User: What is the target, and where does the binder sit on it?

Reply: The target is a nucleic acid-binding protein from Cyanobacteriota, possibly a single domain of it. The site spans helices and loops, mixing hydrophobic side chains with arginines and lysines.

User: The target sequence is: MIIVSDTTPISELAKVNHLNLLPKLFGKVVIPQGVFDELQRGEHPAAKLVQNLSWLEVVTVDNQQLVRELQQSFKLDLGESEAIALAEEISASGLLIDERAARKVAMAQKLPLIGTVGILLLAKRRGLLDSVKDVLDEMQEQGMRISDRLYVQVLTLAQEKDGE

The starting design, an 82-residue minibinder, is: SVEEFIEKVLELLERRGLEGQARFLEELRELGYFDGEPETSAEKIKYAYDVIADALFAAFDEEDLEDLFDDLEELFKEFANQ

How do they meet?

Reply: Every structure and binding outcome here is predicted by a model, not measured. The binder's helix 2 lies against target M1, F26 and K110 to I114. Its helix 3 faces target L121 and R125, and the following loop and helix 4 reach target R100, M107 and R149 to L157. This design is the initial reference, and any variant that beats the reference replaces it.

User: What does A59W+F60M do?

Reply: It is predicted to diminish binding. In the loop after helix 3, W59 keeps alanine's contact with target L113 and adds R103, but M60 gives up phenylalanine's packing on target M107. Binder E27 also loses its hydrogen bond to target S93. Either mutation could be responsible.

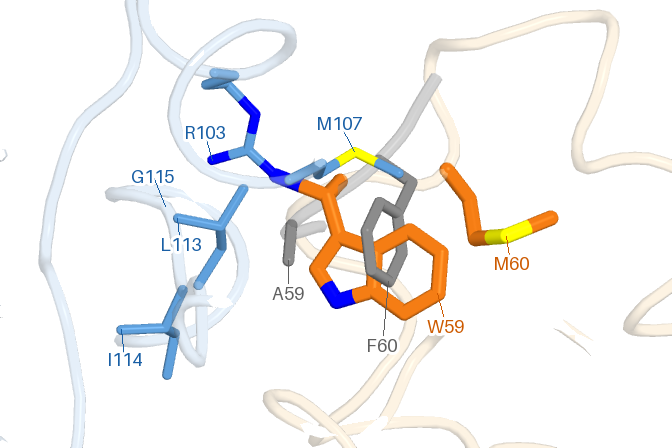
A59W+F60M near target R103, M107 and L113, with old side chains gray, new ones orange and target residues blue. Each close-up shows one of several predicted models, with close polar atoms joined by dashes; the text goes by what most predictions agree on, which may be fewer bonds.

User: And K46R+D54M+A59T?

Reply: This variant scores below the reference. Position 46 stays out of steady contact, while T59 gains hydrogen bonds to target R103 and L113. In helix 3, M54 packs against target L121, R125 and L157 but cannot form aspartate's salt bridge with R125. That loss may contribute, as may lost helix 2 contacts with target M1 and F26.

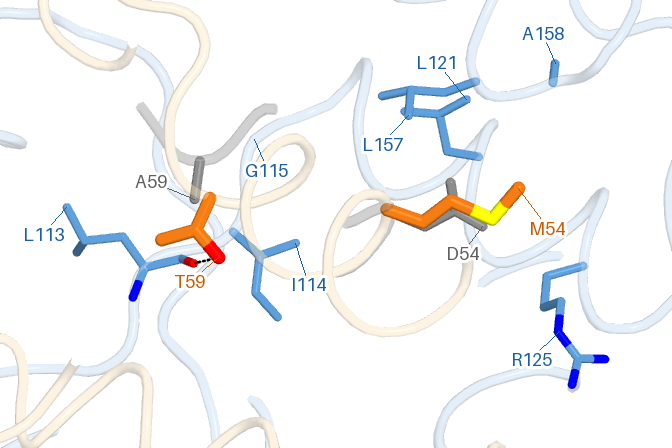
D54M and A59T near target L113, L121, R125 and L157.

User: How does E19D+A58K+E62K fare?

Reply: The predicted effect is strongly negative, and the binder has no reliable placement. In the reference, E19 pairs with target K110, A58 rests on V117, and E62 lies against R149. Adding lysines near this arginine-rich surface plausibly causes repulsion.

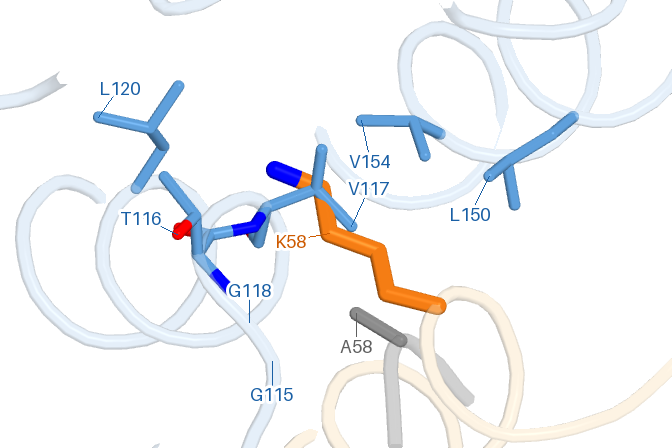
A58K, overlaid on the reference pose, near target G115, V117 and L150.

User: What about A59T alone?

Reply: It scores below the reference. Threonine packs on target L113 just as alanine does, and binder E19 stops packing on target K110. These small differences do not clearly explain the drop.

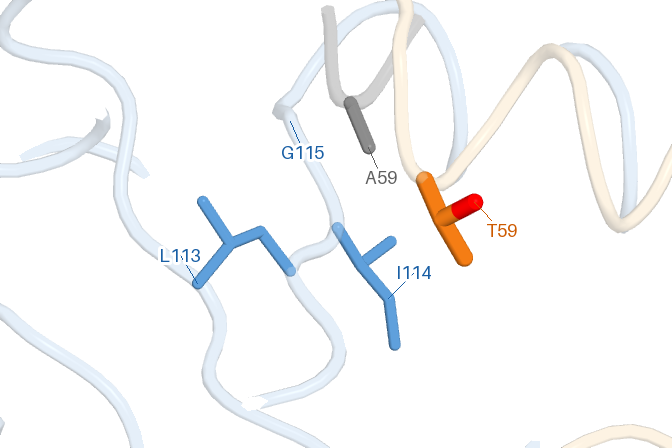
A59T beside target L113, I114 and G115.

User: What happens with A59I+E62D+D64E?

Reply: Binding is predicted to diminish. I59 loses touch with target L113, and the shorter D62 in helix 4 leaves target R149 and only grazes M107. Position 64 makes no lasting contact either way. Binder Y49 gains target L157, but packing on target F26, P112 and L150 is lost, suggesting a shifted fit.

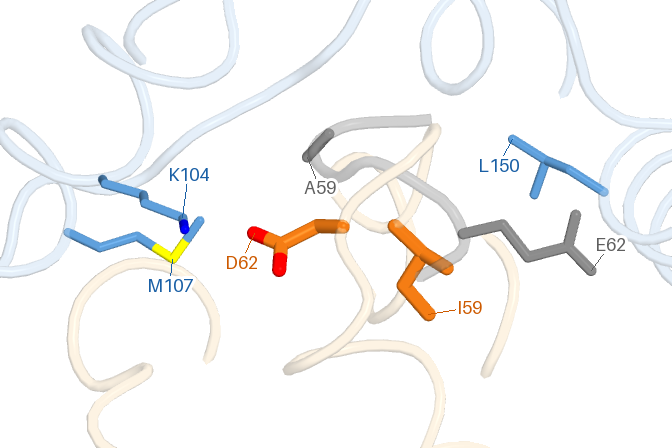
E62D and A59I near target K104, M107 and L150, with the old binder overlaid on the new pose.

User: And L18F+F24Y+F57D?

Reply: It scores far below the reference, with no dependable pose. All these positions start with hydrophobic partners on the target: L18 with M107, F24 with M1, F26 and I114, and F57 with a patch including L121, L150 and L157. Putting a charge into that patch is probably costly, though the other mutations may matter too.

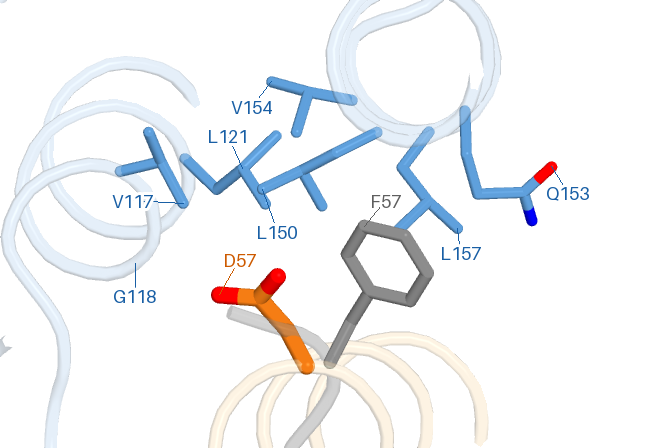
F57D, overlaid on the reference pose, near target L121, L150, V154 and L157.

User: What does G20L+Y33D+A55W give?

Reply: A large negative predicted effect, and the model cannot settle on a complex. In the reference, G20 makes a backbone hydrogen bond with target K110, Y33 packs on target L25 and R126, and A55 sits close to target L113 and L122. Leucine and tryptophan may crowd those spaces, while aspartate removes an aromatic ring.

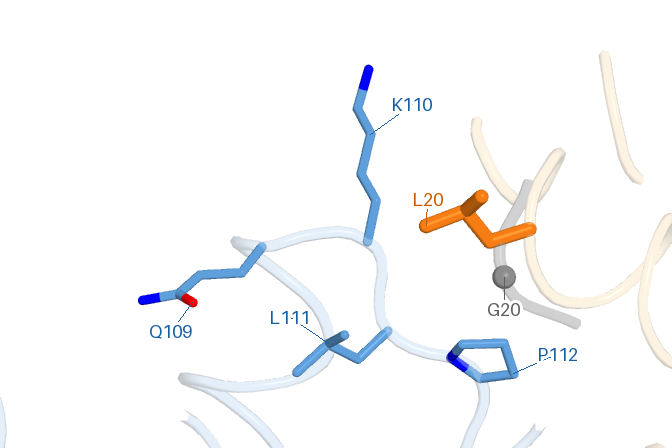
G20L beside target K110, L111 and P112.

User: How about Q21R+D61E+E62Q?

Reply: This is predicted to diminish binding sharply, leaving the pose uncertain. Q21 normally hydrogen-bonds to the backbone of target L113, D61 pairs with target R100, and E62 touches target R149. The variant adds a positive charge and removes a negative one, which may suit this basic surface poorly.

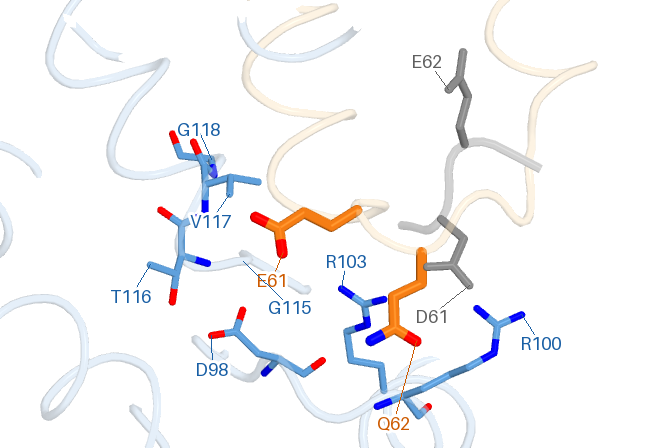
D61E and E62Q, overlaid on the reference pose, near target R100, R103 and V117.

User: And G20K+Y47W?

Reply: It scores far below the reference and has no trustworthy pose. Lysine replaces the glycine that lies against target K110, and tryptophan enlarges a ring that packs on target R125. Crowding could arise at either spot.

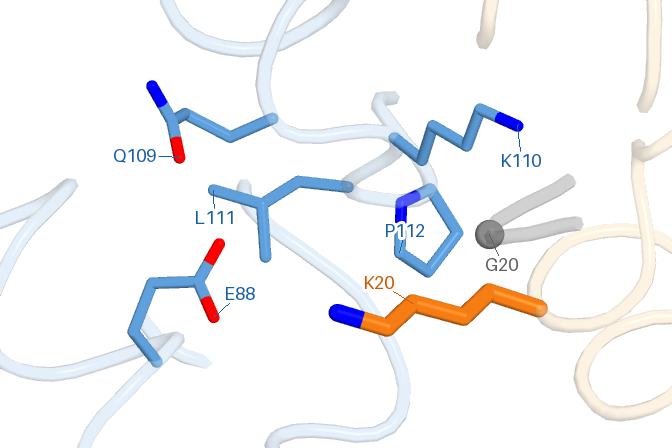
G20K near target E88, K110 and P112.

User: What does F24L+A58G+A59T do?

Reply: It is predicted to boost binding and becomes the reference. L24 only brushes the target surface where phenylalanine packs. G58 trades contact with target V117 for a backbone hydrogen bond to R103, T59 stays on L113, and binder D61 gains a salt bridge with target K104. Since A59T alone scores lower, context matters: glycine may let the loop settle differently, though its effect is not isolated.

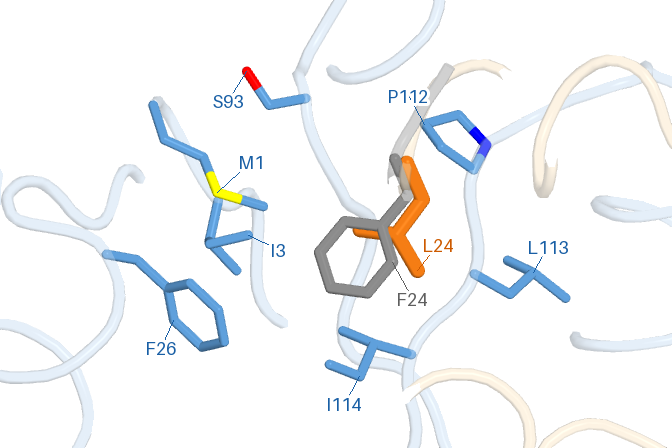
F24L near target M1, F26, P112 and I114.

User: From there, what about Y33I+D54M+F57V?

Reply: The predicted effect is negative. I33 hydrogen-bonds to target R125 through its backbone but loses tyrosine's contacts with L25 and R126. V57 covers less of the hydrophobic patch, and M54 again forfeits the salt bridge to target R125. Both D54M variants score lower, hinting that the charge matters.

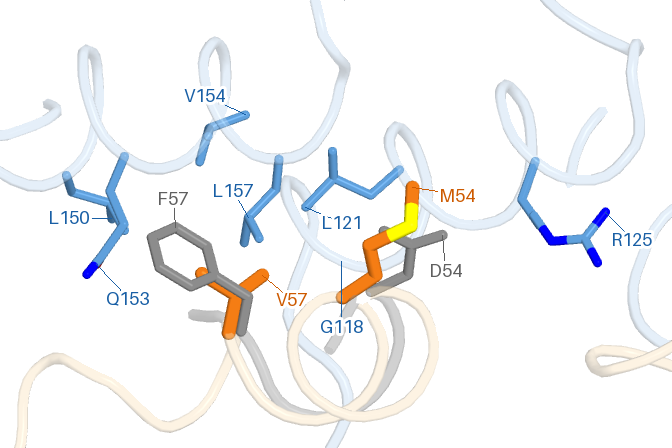
F57V and D54M near target L121, R125, Q153 and L157.

User: And E39G+D50E+F57V?

Reply: This scores above the reference and takes its place. Position 39, in a loop, has no steady target contact. The longer E50 in helix 3 keeps the salt bridge with target R125 and adds a hydrogen bond to Q159. V57 retains only target Q153 and L157, so a large ring there appears dispensable.

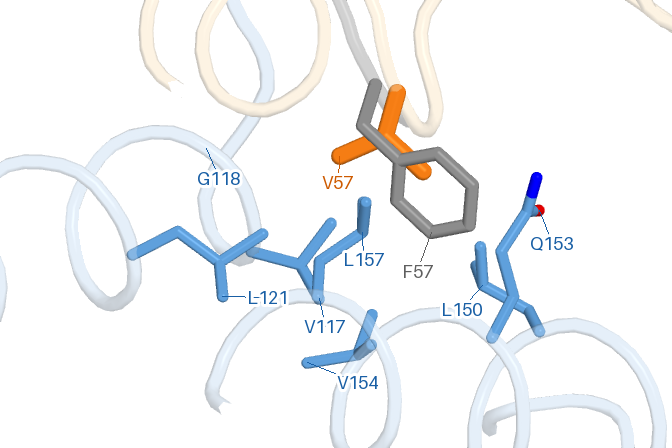
F57V near target L121, L150, Q153 and L157.

User: What does L31R do?

Reply: It is predicted to boost binding, and is carried forward. In helix 2, leucine touches only target M1. Arginine keeps that contact, packs on F26 and hydrogen-bonds to the F26 backbone. A long side chain with a polar tip seems to suit this edge of the site.

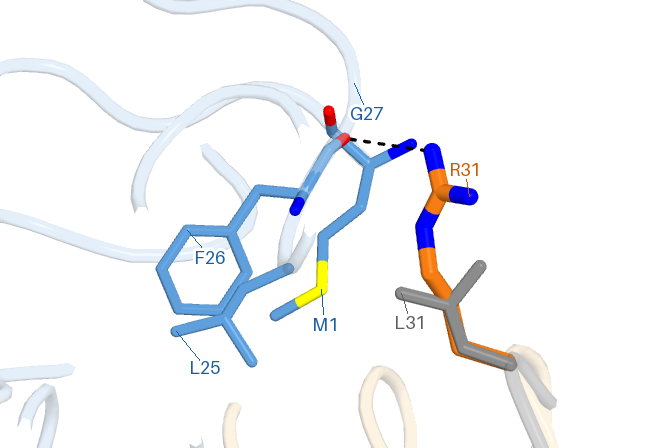
L31R beside target M1, L25 and F26.

User: And E19S+R31K?

Reply: It scores about level with the reference, which stays. S19 loses the salt bridge to target K110, while binder G20 regains its backbone bond there. K31 packs on target M1 and F26 without arginine's hydrogen bond. Neither lost interaction looks essential.

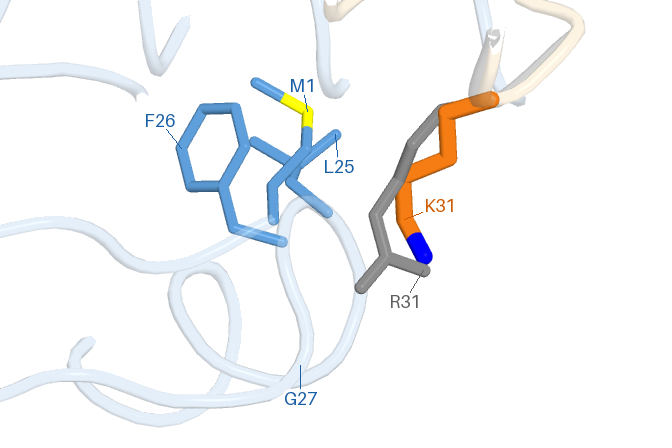
R31K beside target M1, L25 and F26.

User: How does G20M+E50Y+G58L fare?

Reply: Predicted binding diminishes greatly, and no convincing arrangement emerges. Bulky side chains replace glycines lying close to target K110 and V117, and tyrosine cannot form E50's salt bridge with target R125. Crowding and lost charge are both plausible causes.

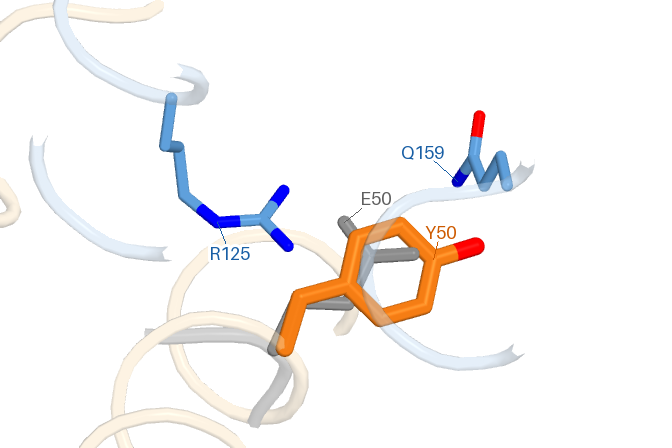
E50Y, overlaid on the reference pose, near target R125 and Q159.

User: What about A53M?

Reply: The predicted effect is neutral, so the reference is unchanged. Methionine reaches from helix 3 to pack on target L157, which alanine only skims. Extra contact does not automatically bring a gain.

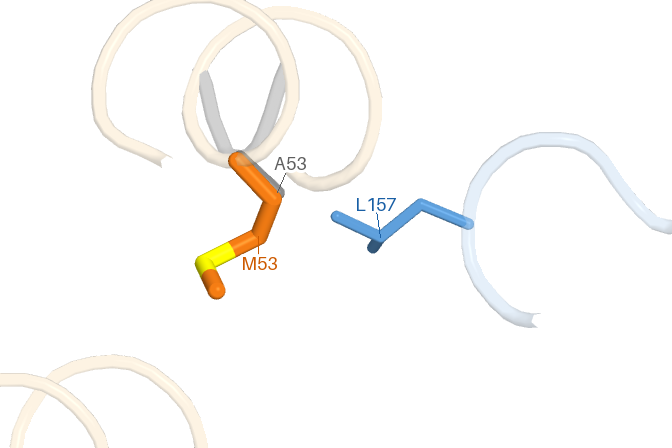
A53M beside target L157.

User: And the reversions L24F+E50D?

Reply: They leave predicted binding about the same and are not kept. F24 extends from target P112 to M1, F26, G94 and I114. D50 keeps the salt bridge to target R125 but loses Q159. The changes may offset each other, or both may matter little.

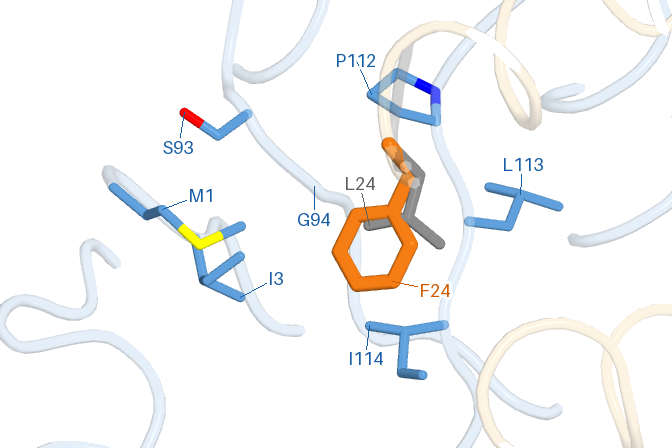
L24F near target M1, G94, P112 and I114.

User: What does V51S+L65Q do?

Reply: It scores above the reference and replaces it. In helix 3, S51 stays on the fringe of target L122 and R125, like valine. In helix 4, Q65 turns a glancing contact with target Q153 into a hydrogen bond, a possible source of the gain. It comes even though binder R31 loses target F26 and E27 loses its hydrogen bond to target S93.

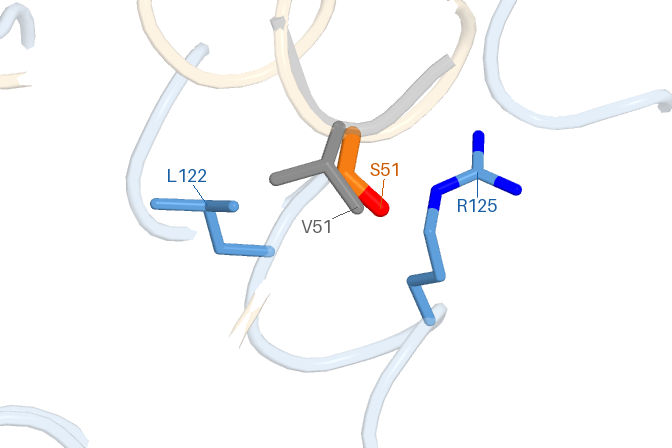
V51S near target L122 and R125.

User: Which design is best overall?

Reply: That last variant, which scores far above the start and has a confidently predicted interface. It carries F24L+L31R+E39G+D50E+V51S+F57V+A58G+A59T+L65Q.

Its sequence is: SVEEFIEKVLELLERRGLEGQARLLEELRERGYFDGEPGTSAEKIKYAYESIADALVGTFDEEDQEDLFDDLEELFKEFANQ

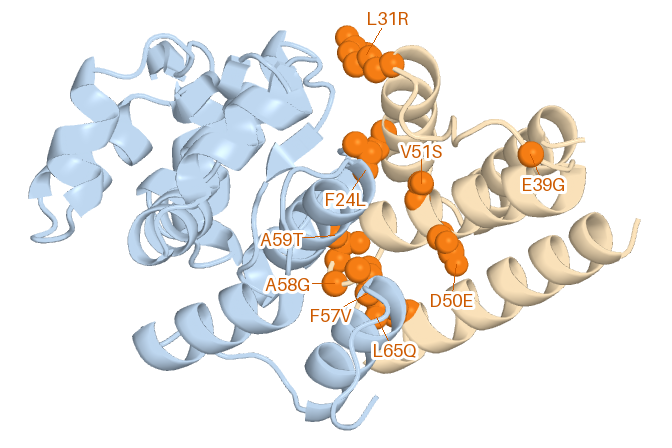
The final complex, with the target pale blue, the binder pale orange and side chains that differ from the start as orange spheres.

User: So what does this target want from a binder?

Reply: The predictions favor acids facing its basic residues: D54 and either acid at 50 for target R125, D61 for R100 and K104, and E62 and E66 near R149. Nonpolar packing comes from binder L18 and F60 on target M107, L28 on M1, Y33 on L25 and R126, and Y47 on R125. Leucine or phenylalanine serves at 24, and valine suffices at 57.

The favored polar contacts are Q21 with the target's L113 backbone and Q65 with its Q153, along with arginine or perhaps lysine at 31. Positions 20 and 58 appear to need very little bulk, and T59 appears in improved designs only alongside G58 and L24.

The predictions disfavor large side chains at 20 and 58, a charge at 57, removing the acids at 54 or 62, and replacing Y33. Those warnings all come from combined mutations, so the blame on any single position remains an inference.